Interviewer: The target comes from a Percomorphaceae Arf-GAP with coiled-coil, ANK repeat and PH domain-containing protein: MSLDGTRLLFEGFLQKRKDSIKLRWATYWFRLQNTTLFFYTKKNGSASHLRSYYYIYTVQSVREVQRADSSRFMFEIIMKNGKKKMLAAETAELRQQWVEQLWQSMHLSGCRISDVSPRQ

The starting design is an 88-residue minibinder: QEEEEFANATPSEIKELIKKYKKAVEKAYKEGKKIDKKEFLSFLVIVYRYIRKIKNEEAKFEIMDALEDVDLEDELFEEAQKEVEKSQ

Here is the predicted structure of the unmutated complex.
């Protein structure tokens, strides 16, 4: 059994806006592991269920999004390449937790740049 | 044959292929037409095979980012990934 996932920071279902033309949302299982954010088409999915992933070092910022008449608790990941990823949590509390955990992961990924493992 | 066609493709060429299919999906939606699932499955298999072969992580991420914008049913992406896994 592989234990490569021992540095799990946060996980849960989020809705993600799929595209701007159809204006539709899809639900994915998001998993923030170390400094990578994965999302799967089902909870605890295998490799074939991995829809995509974001390296946290490619994230510019994360912010809550205000809305007047929505039951969705939205937040936005702004990528360094200028793209924006709109997400929604089930509750305001979950939104706050996701934003906090993503910022925590951003601090970890911005700490040092090394492809070579440092000595202890 | 499809593998040979894209064996030497640049990341830019793959991104242009993705843009073509993104526009095709959007056009089909606007016209109320269905996409050809076999054609789009083949497209996804080409992209996933390419991603598995390249070593440049930045290019790989850029291609995945572009692919994310193609608004296809998630089941089709899953099917394509399973197809690529079988050919490994």
């Amino acid at each position: 059994m592989s234990l490569d996932g021992t540095r799990l920071l946060f996980e849960g279902f989020l809705q993600k806006r799929k595209d701007s033309i159809k204006l539709r949302w899809a639900t994915y299982w998001f998993r923030l592991q170390n400094t990578t954010l994965f999302f799967y088409t089902k909870k605890n999915g295998s490799a074939s269920h991995l829809r995509s992933y974001y390296y946290i070092y490619t994230v510019q910022s994360v912010r809550e999004v205000q809305r007047a008449d929505s039951s969705r608790f939205m937040f936005e990941i702004i990528m360094k390449n200028g793209k924006k990823k709109m997400l929604a949590a089930e509750t305001a509390e979950l939104r706050q937790q996701w934003v906090e955990q993503l910022w925590q992961s951003m601090h970890l990924s911005g700490c040092r740049i090394s492809d070579v493992s440092p000595r202890q | 044959q499809e593998e040979e066609e894209f064996a030497n493709a640049t990341p830019s060429e793959i991104k242009e292929l993705i843009k073509k299919y993104k526009k095709a999906v959007e056009k089909a939606y606007k016209e109320g037409k269905k996409i050809d699932k076999k054609e789009f499955l083949s497209f996804l298999v080409i992209v996933y095979r390419y991603i598995r072969k390249i070593k440049n992580e930045e290019a790989k991420f850029e291609i995945m980012d572009a692919l994310e914008d193609v608004d296809l049913e998630d089941e089709l992406f899953e099917e394509a990934q399973k197809e690529v896994e079988k050919s490994q």

How does it sit?

Designer: Its fourth helix lays Phe61 and Met64 against the target strand spanning Ser52 to Tyr55, while its Asp65 and Glu68 pair with target lysines. The following loop and fifth helix reach target Arg24, Thr41 and Ser48, and the second helix touches Ile21. All structures and binding effects here are computed, not measured.

Interviewer: Does Y29V favour binding or disfavour it?

Designer: Neither, the prediction suggests. Valine gives up the second helix's tyrosine contacts with target Ile21 and Lys22, so these seem dispensable. The starting design remains the current lead.

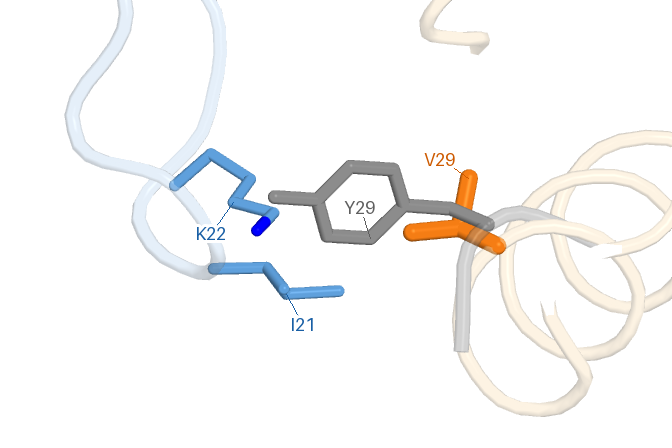
Y29V beside target Ile21 and Lys22, with the old side chain gray, the new orange and target residues blue. Only one of the repeated predictions is pictured each time, with dashes for its possible hydrogen bonds; the text goes by what most predictions agree on, which may be fewer bonds.

Interviewer: Is Q81E+K82N a stronger binder than the current lead?

Designer: No, it is predicted to be weaker. Both original fifth-helix residues rest against target Ser48, and the glutamine hydrogen-bonds to the backbone of Ser48 and Leu50. The replacements only graze Ser48, and either loss could matter.

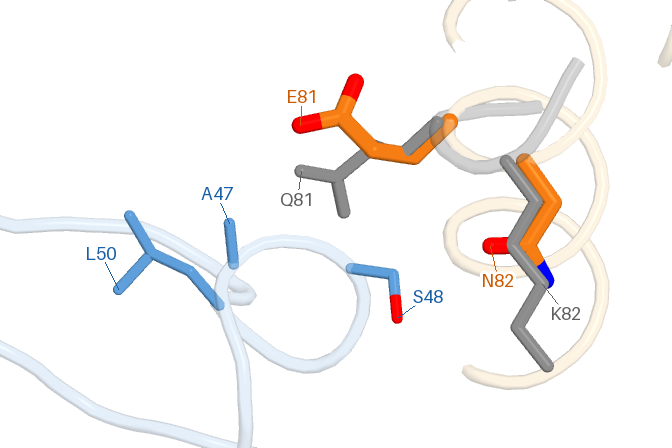
Q81E+K82N beside target Ala47, Ser48 and Leu50.

Interviewer: Should I expect Y29Q+E68Y to boost binding?

Designer: No, expect a decline. Binder Gln29 makes no lasting contact. Tyr68 lies against target Tyr28 and Phe39, among others, but forfeits salt bridges to Lys16 and Lys85 and a hydrogen bond to Tyr54. Packing may be a poor substitute for charge here.

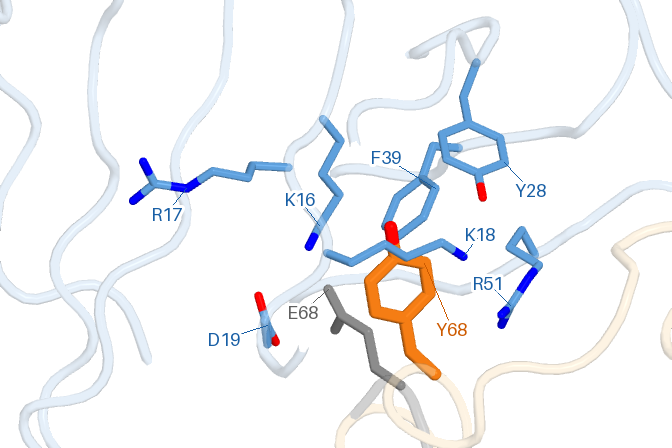
E68Y among target Lys16, Lys18, Tyr28, Phe39 and Arg51.

Interviewer: Does the design bind better with D71E+E78I?

Designer: No, worse in the model. In the binder's loop, Glu71 trades salt bridges with target Lys22 and Arg24 for hydrogen bonds to Ser20. Binder Ile78 still touches target Thr41 but cannot hydrogen-bond to it. Their effects are not separated.

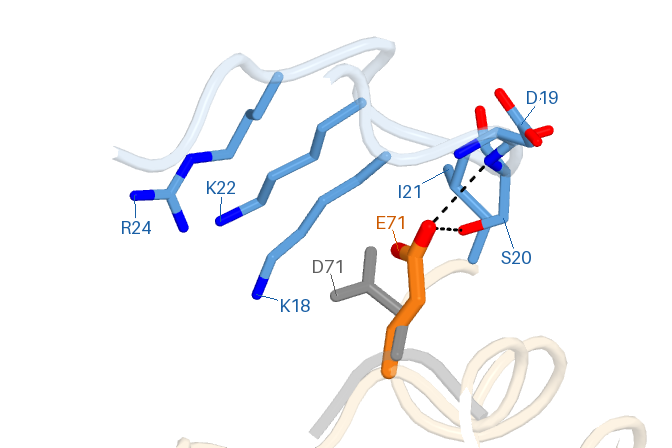
D71E near target Lys18, Ser20, Lys22 and Arg24.

Interviewer: Is the F61L+D69N version a better binder than the current lead?

Designer: No, it is predicted to be poorer. Binder Leu61 contacts target Tyr53 and Tyr55 but loses Tyr54 and Thr58, while neutral Asn69 drops a salt bridge to target Lys83. The missing ring or the missing charge could be responsible.

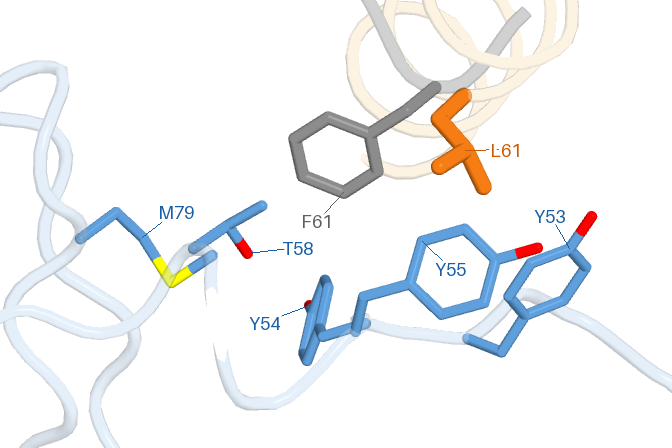
F61L with target Tyr53, Tyr54, Tyr55 and Thr58.

Interviewer: Does D71Y help or hinder binding?

Designer: Neither, as modelled. Tyrosine abandons salt bridges to target Lys22 and Arg24, but lies against Lys18 and Ile21 and removes a negative charge beside Asp19. These changes may cancel.

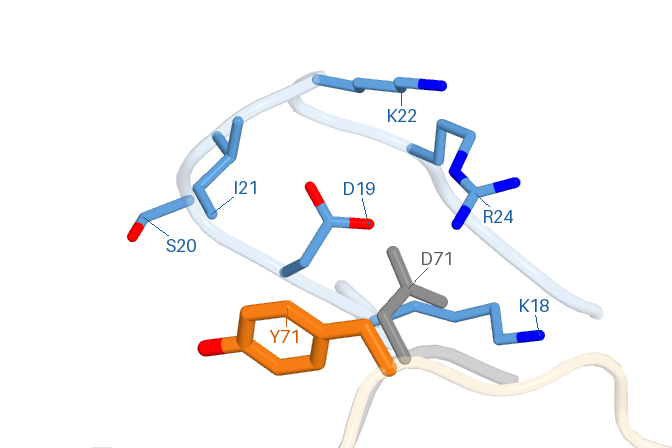
D71Y near target Lys18, Asp19, Ile21, Lys22 and Arg24.

Interviewer: Is the E73N mutant stronger than the current lead?

Designer: No, predicted binding is equivalent. This loop position loses its salt bridge to target Arg24, so that pairing apparently contributes little.

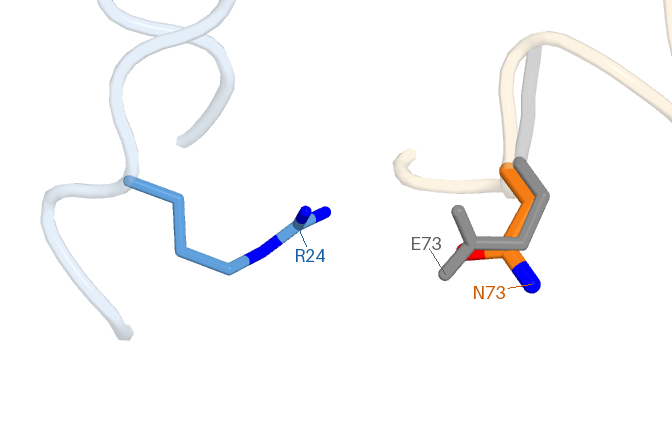
E73N beside target Arg24.

Interviewer: Should I expect a boost from V25Y+Y29D?

Designer: No, expect no change. Binder Tyr25 gains a hydrogen bond to target Arg24. Binder Asp29 replaces ring packing with a salt bridge to target Lys22, but approaches the like-charged Asp19, perhaps offsetting the gains.

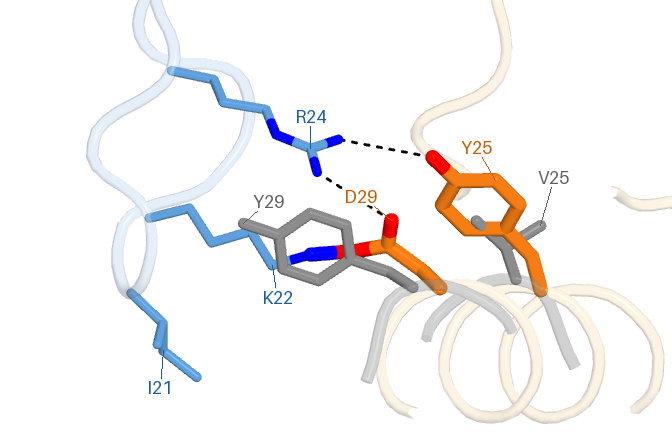
V25Y+Y29D with target Ile21, Lys22 and Arg24.

Interviewer: Is binding better with D65K?

Designer: No, it is predicted to be worse. Binder Asp65 forms salt bridges with target Lys83 and Lys85 and hydrogen-bonds to Asn81. Lysine loses these and brings positive charge to a positive patch, which probably repels it.

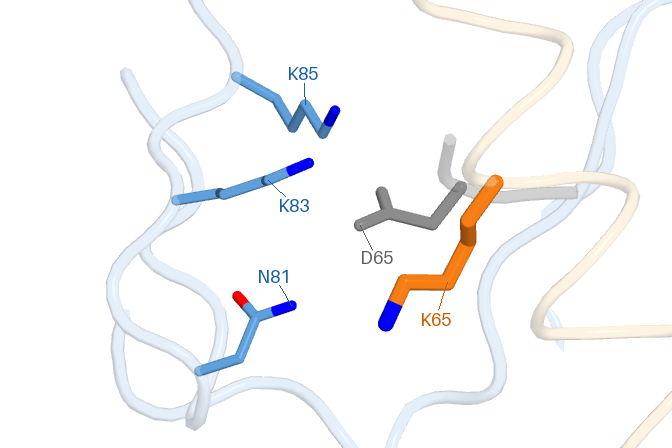
D65K beside target Asn81, Lys83 and Lys85.

Interviewer: Is the E68D version better than the current lead?

Designer: Yes, it is the better predicted binder and becomes the current lead. The shorter acid keeps its links to target Lys16, Lys85 and Tyr54, adds a salt bridge to Lys18 and touches Ser52. Binder Met64 and Leu67 gain backbone hydrogen bonds with target Ser52 and Arg51, suggesting that the helix settles closer.

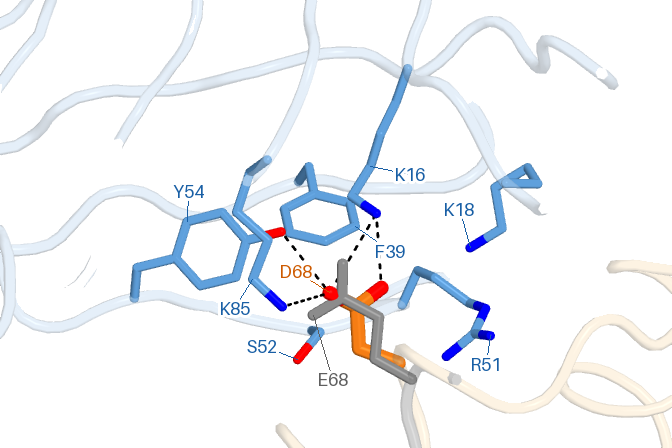
E68D among target Lys16, Lys18, Ser52, Tyr54 and Lys85.

Interviewer: With Asp68 in place, does L67F favour binding or disfavour it?

Designer: It strongly disfavours predicted binding. The backbone hydrogen bond to target Arg51 survives, but binder Asp74 loses its salt bridge to that arginine. The larger ring may disturb the helix's seating, though its own contacts don't explain the drop.

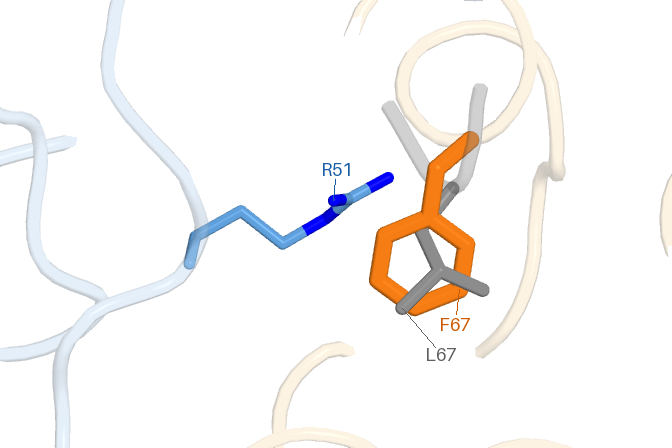
L67F beside target Arg51.

Interviewer: Is E57V+K60Y stronger than the current lead?

Designer: No, far weaker in the model. These fourth-helix positions go from glancing contact to packing against target Tyr55 and Tyr53, respectively. Contacts with target Lys22 disappear elsewhere, but other mutants tolerate that, so the decline is unexplained.

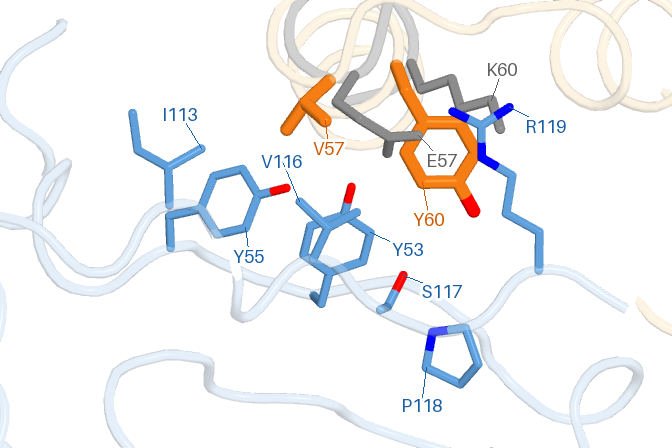
E57V+K60Y with target Tyr53 and Tyr55.

Interviewer: Should I expect D65P to boost binding?

Designer: No, expect a steep decline. Proline touches target Tyr54 but sacrifices the salt bridges to Lys83 and Lys85. Lacking a backbone amide hydrogen, it may also distort the binder's fourth helix.

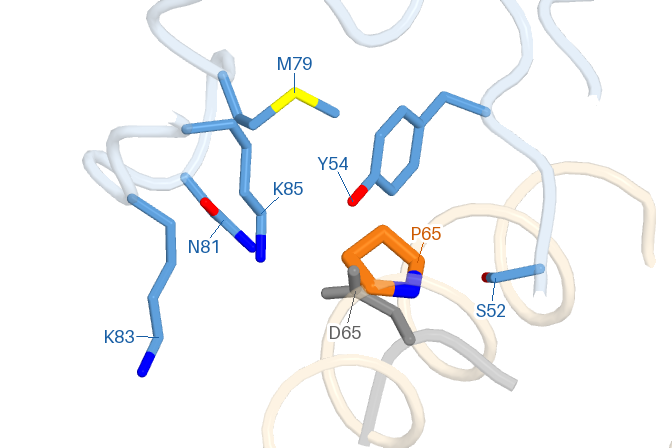
D65P near target Tyr54, Lys83 and Lys85.

Interviewer: Does the design bind better with Y29R+K60R?

Designer: No, about the same by prediction. Binder Arg29 leaves target Ile21 and Lys22 to lie against Arg24, despite their shared charge. Binder Arg60, like the lysine it replaces, only brushes target Tyr53.

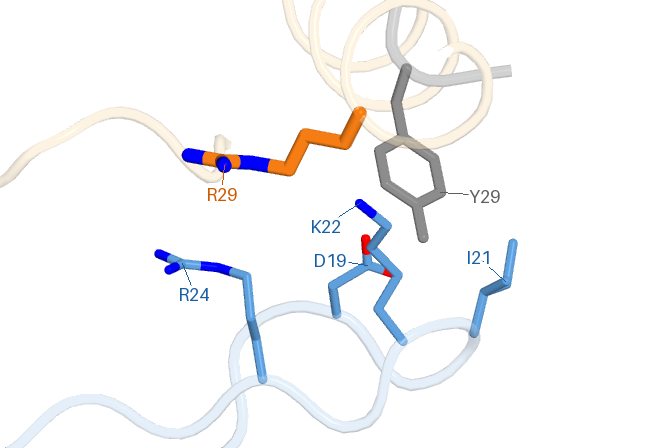
Y29R near target Ile21, Lys22 and Arg24.

Interviewer: Is the E78S+E85F version a better binder than the current lead?

Designer: No, it is modelled as far poorer. In the fifth helix, Ser78 loses the hydrogen bond to target Thr41 and the packing against Thr41 and His49. Serine may be too small, although binder Phe85, a hydrophobic ring without a steady target partner, could contribute.

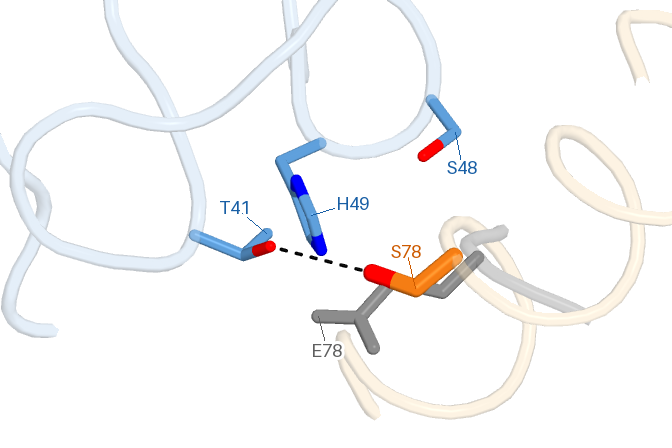
E78S beside target Thr41, Ser48 and His49.

Interviewer: Does D71Q+E78K favour binding or disfavour it?

Designer: It is predicted to disfavour it sharply. Glutamine drops the salt bridges to target Lys22 and Arg24, and lysine loses hold of Thr41 and His49. Neither makes a firm replacement contact, which may explain the result.

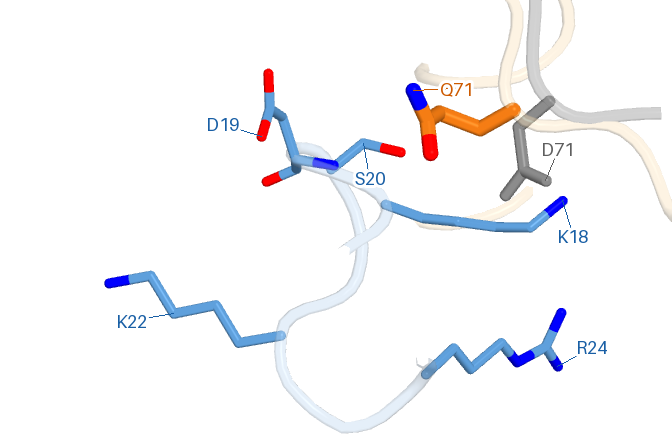
D71Q near target Lys18, Asp19, Lys22 and Arg24.

Interviewer: Is the E58R mutant stronger than the current lead?

Designer: No, equivalent as computed. Binder Glu58 hardly reaches target Tyr57, and arginine finds no stable partner, so this fourth-helix position seems peripheral.

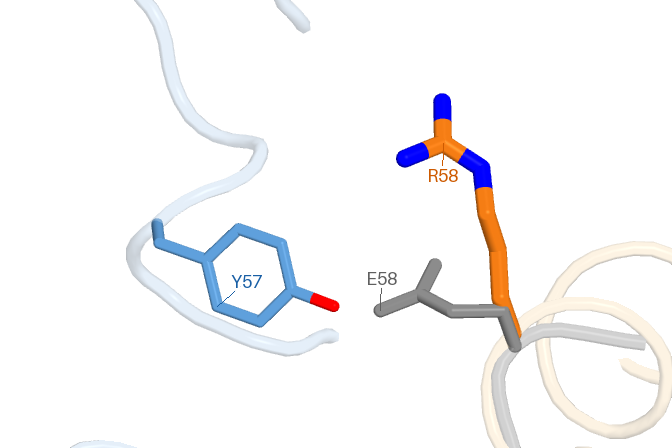
E58R beside target Tyr57.

Interviewer: Should I expect a boost from E58K+E78M?

Designer: No, expect a decline. Binder Lys58 makes no lasting contact. Methionine touches target Thr41 but loses the hydrogen bond there and the contact with His49. Since E58R is tolerated, E78M is the likelier cause, though it isn't isolated.

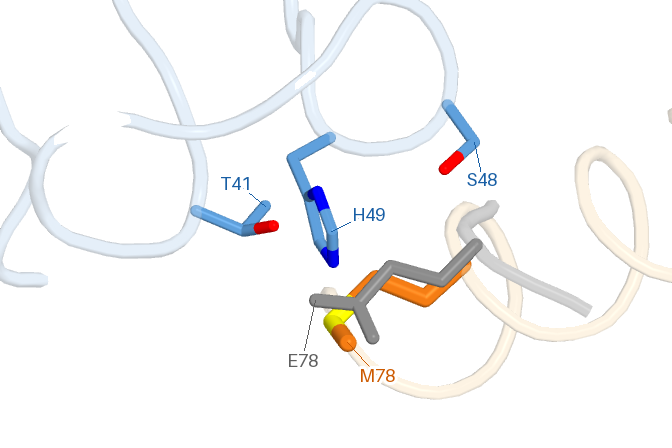
E78M with target Thr41, Ser48 and His49.

Interviewer: Does the design bind better with F61Y+E78V?

Designer: Yes, predicted binding is better, and both mutations join the current lead. Binder Tyr61 retains the ring contacts, adds target Tyr54, and hydrogen-bonds to Thr58 and the Tyr55 backbone. Binder Val78 loses a hydrogen bond but stays against target Thr41 and His49. The new hydroxyl plausibly helps, but neither mutation can take sole credit.

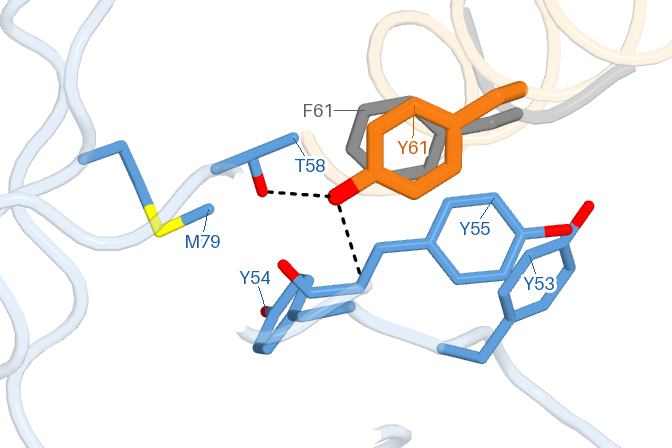
F61Y among target Tyr53, Tyr54, Tyr55 and Thr58.

Interviewer: Which design comes out best overall?

Designer: The one carrying F61Y+E68D+E78V, predicted to bind far better than the start, with a confidently modelled interface: QEEEEFANATPSEIKELIKKYKKAVEKAYKEGKKIDKKEFLSFLVIVYRYIRKIKNEEAKYEIMDALDDVDLEDELFVEAQKEVEKSQ

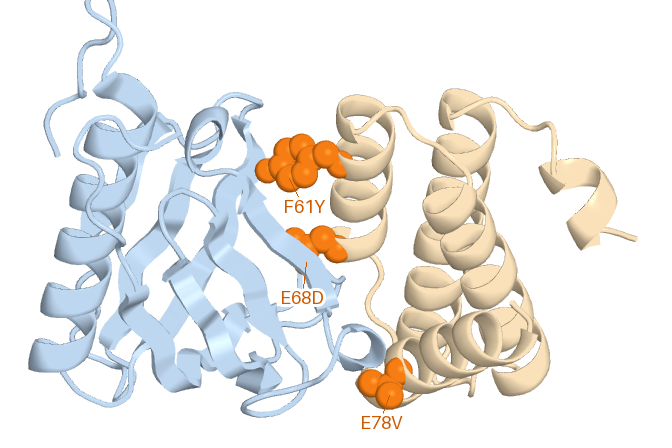
The final complex, with the target pale blue, the binder pale orange and side chains that differ from the start as orange spheres.

Interviewer: What does this target want from a binder?

Designer: The predictions favour acids facing target Lys16, Lys83 and Lys85: aspartate at binder position 65, and aspartate over glutamate at 68. They favour an aromatic ring at binder position 61 against the target's tyrosine-rich strand, with tyrosine adding hydrogen bonds.

In the best design's fifth helix, Asp74 pairs with target Arg51, compact Val78 covers target Thr41 and His49, and Gln81 and Lys82 meet target Ser48. The preferences at binder positions 61, 78, 81 and 82 rest on paired mutations, so they are less certain. Positions 29, 58 and 73 appear tolerant, and 71 accepts tyrosine.

The predictions argue against lysine or proline at binder position 65, phenylalanine at 67 and the E57V+K60Y pair, and more tentatively against tyrosine at 68 and serine, lysine, methionine or isoleucine at 78.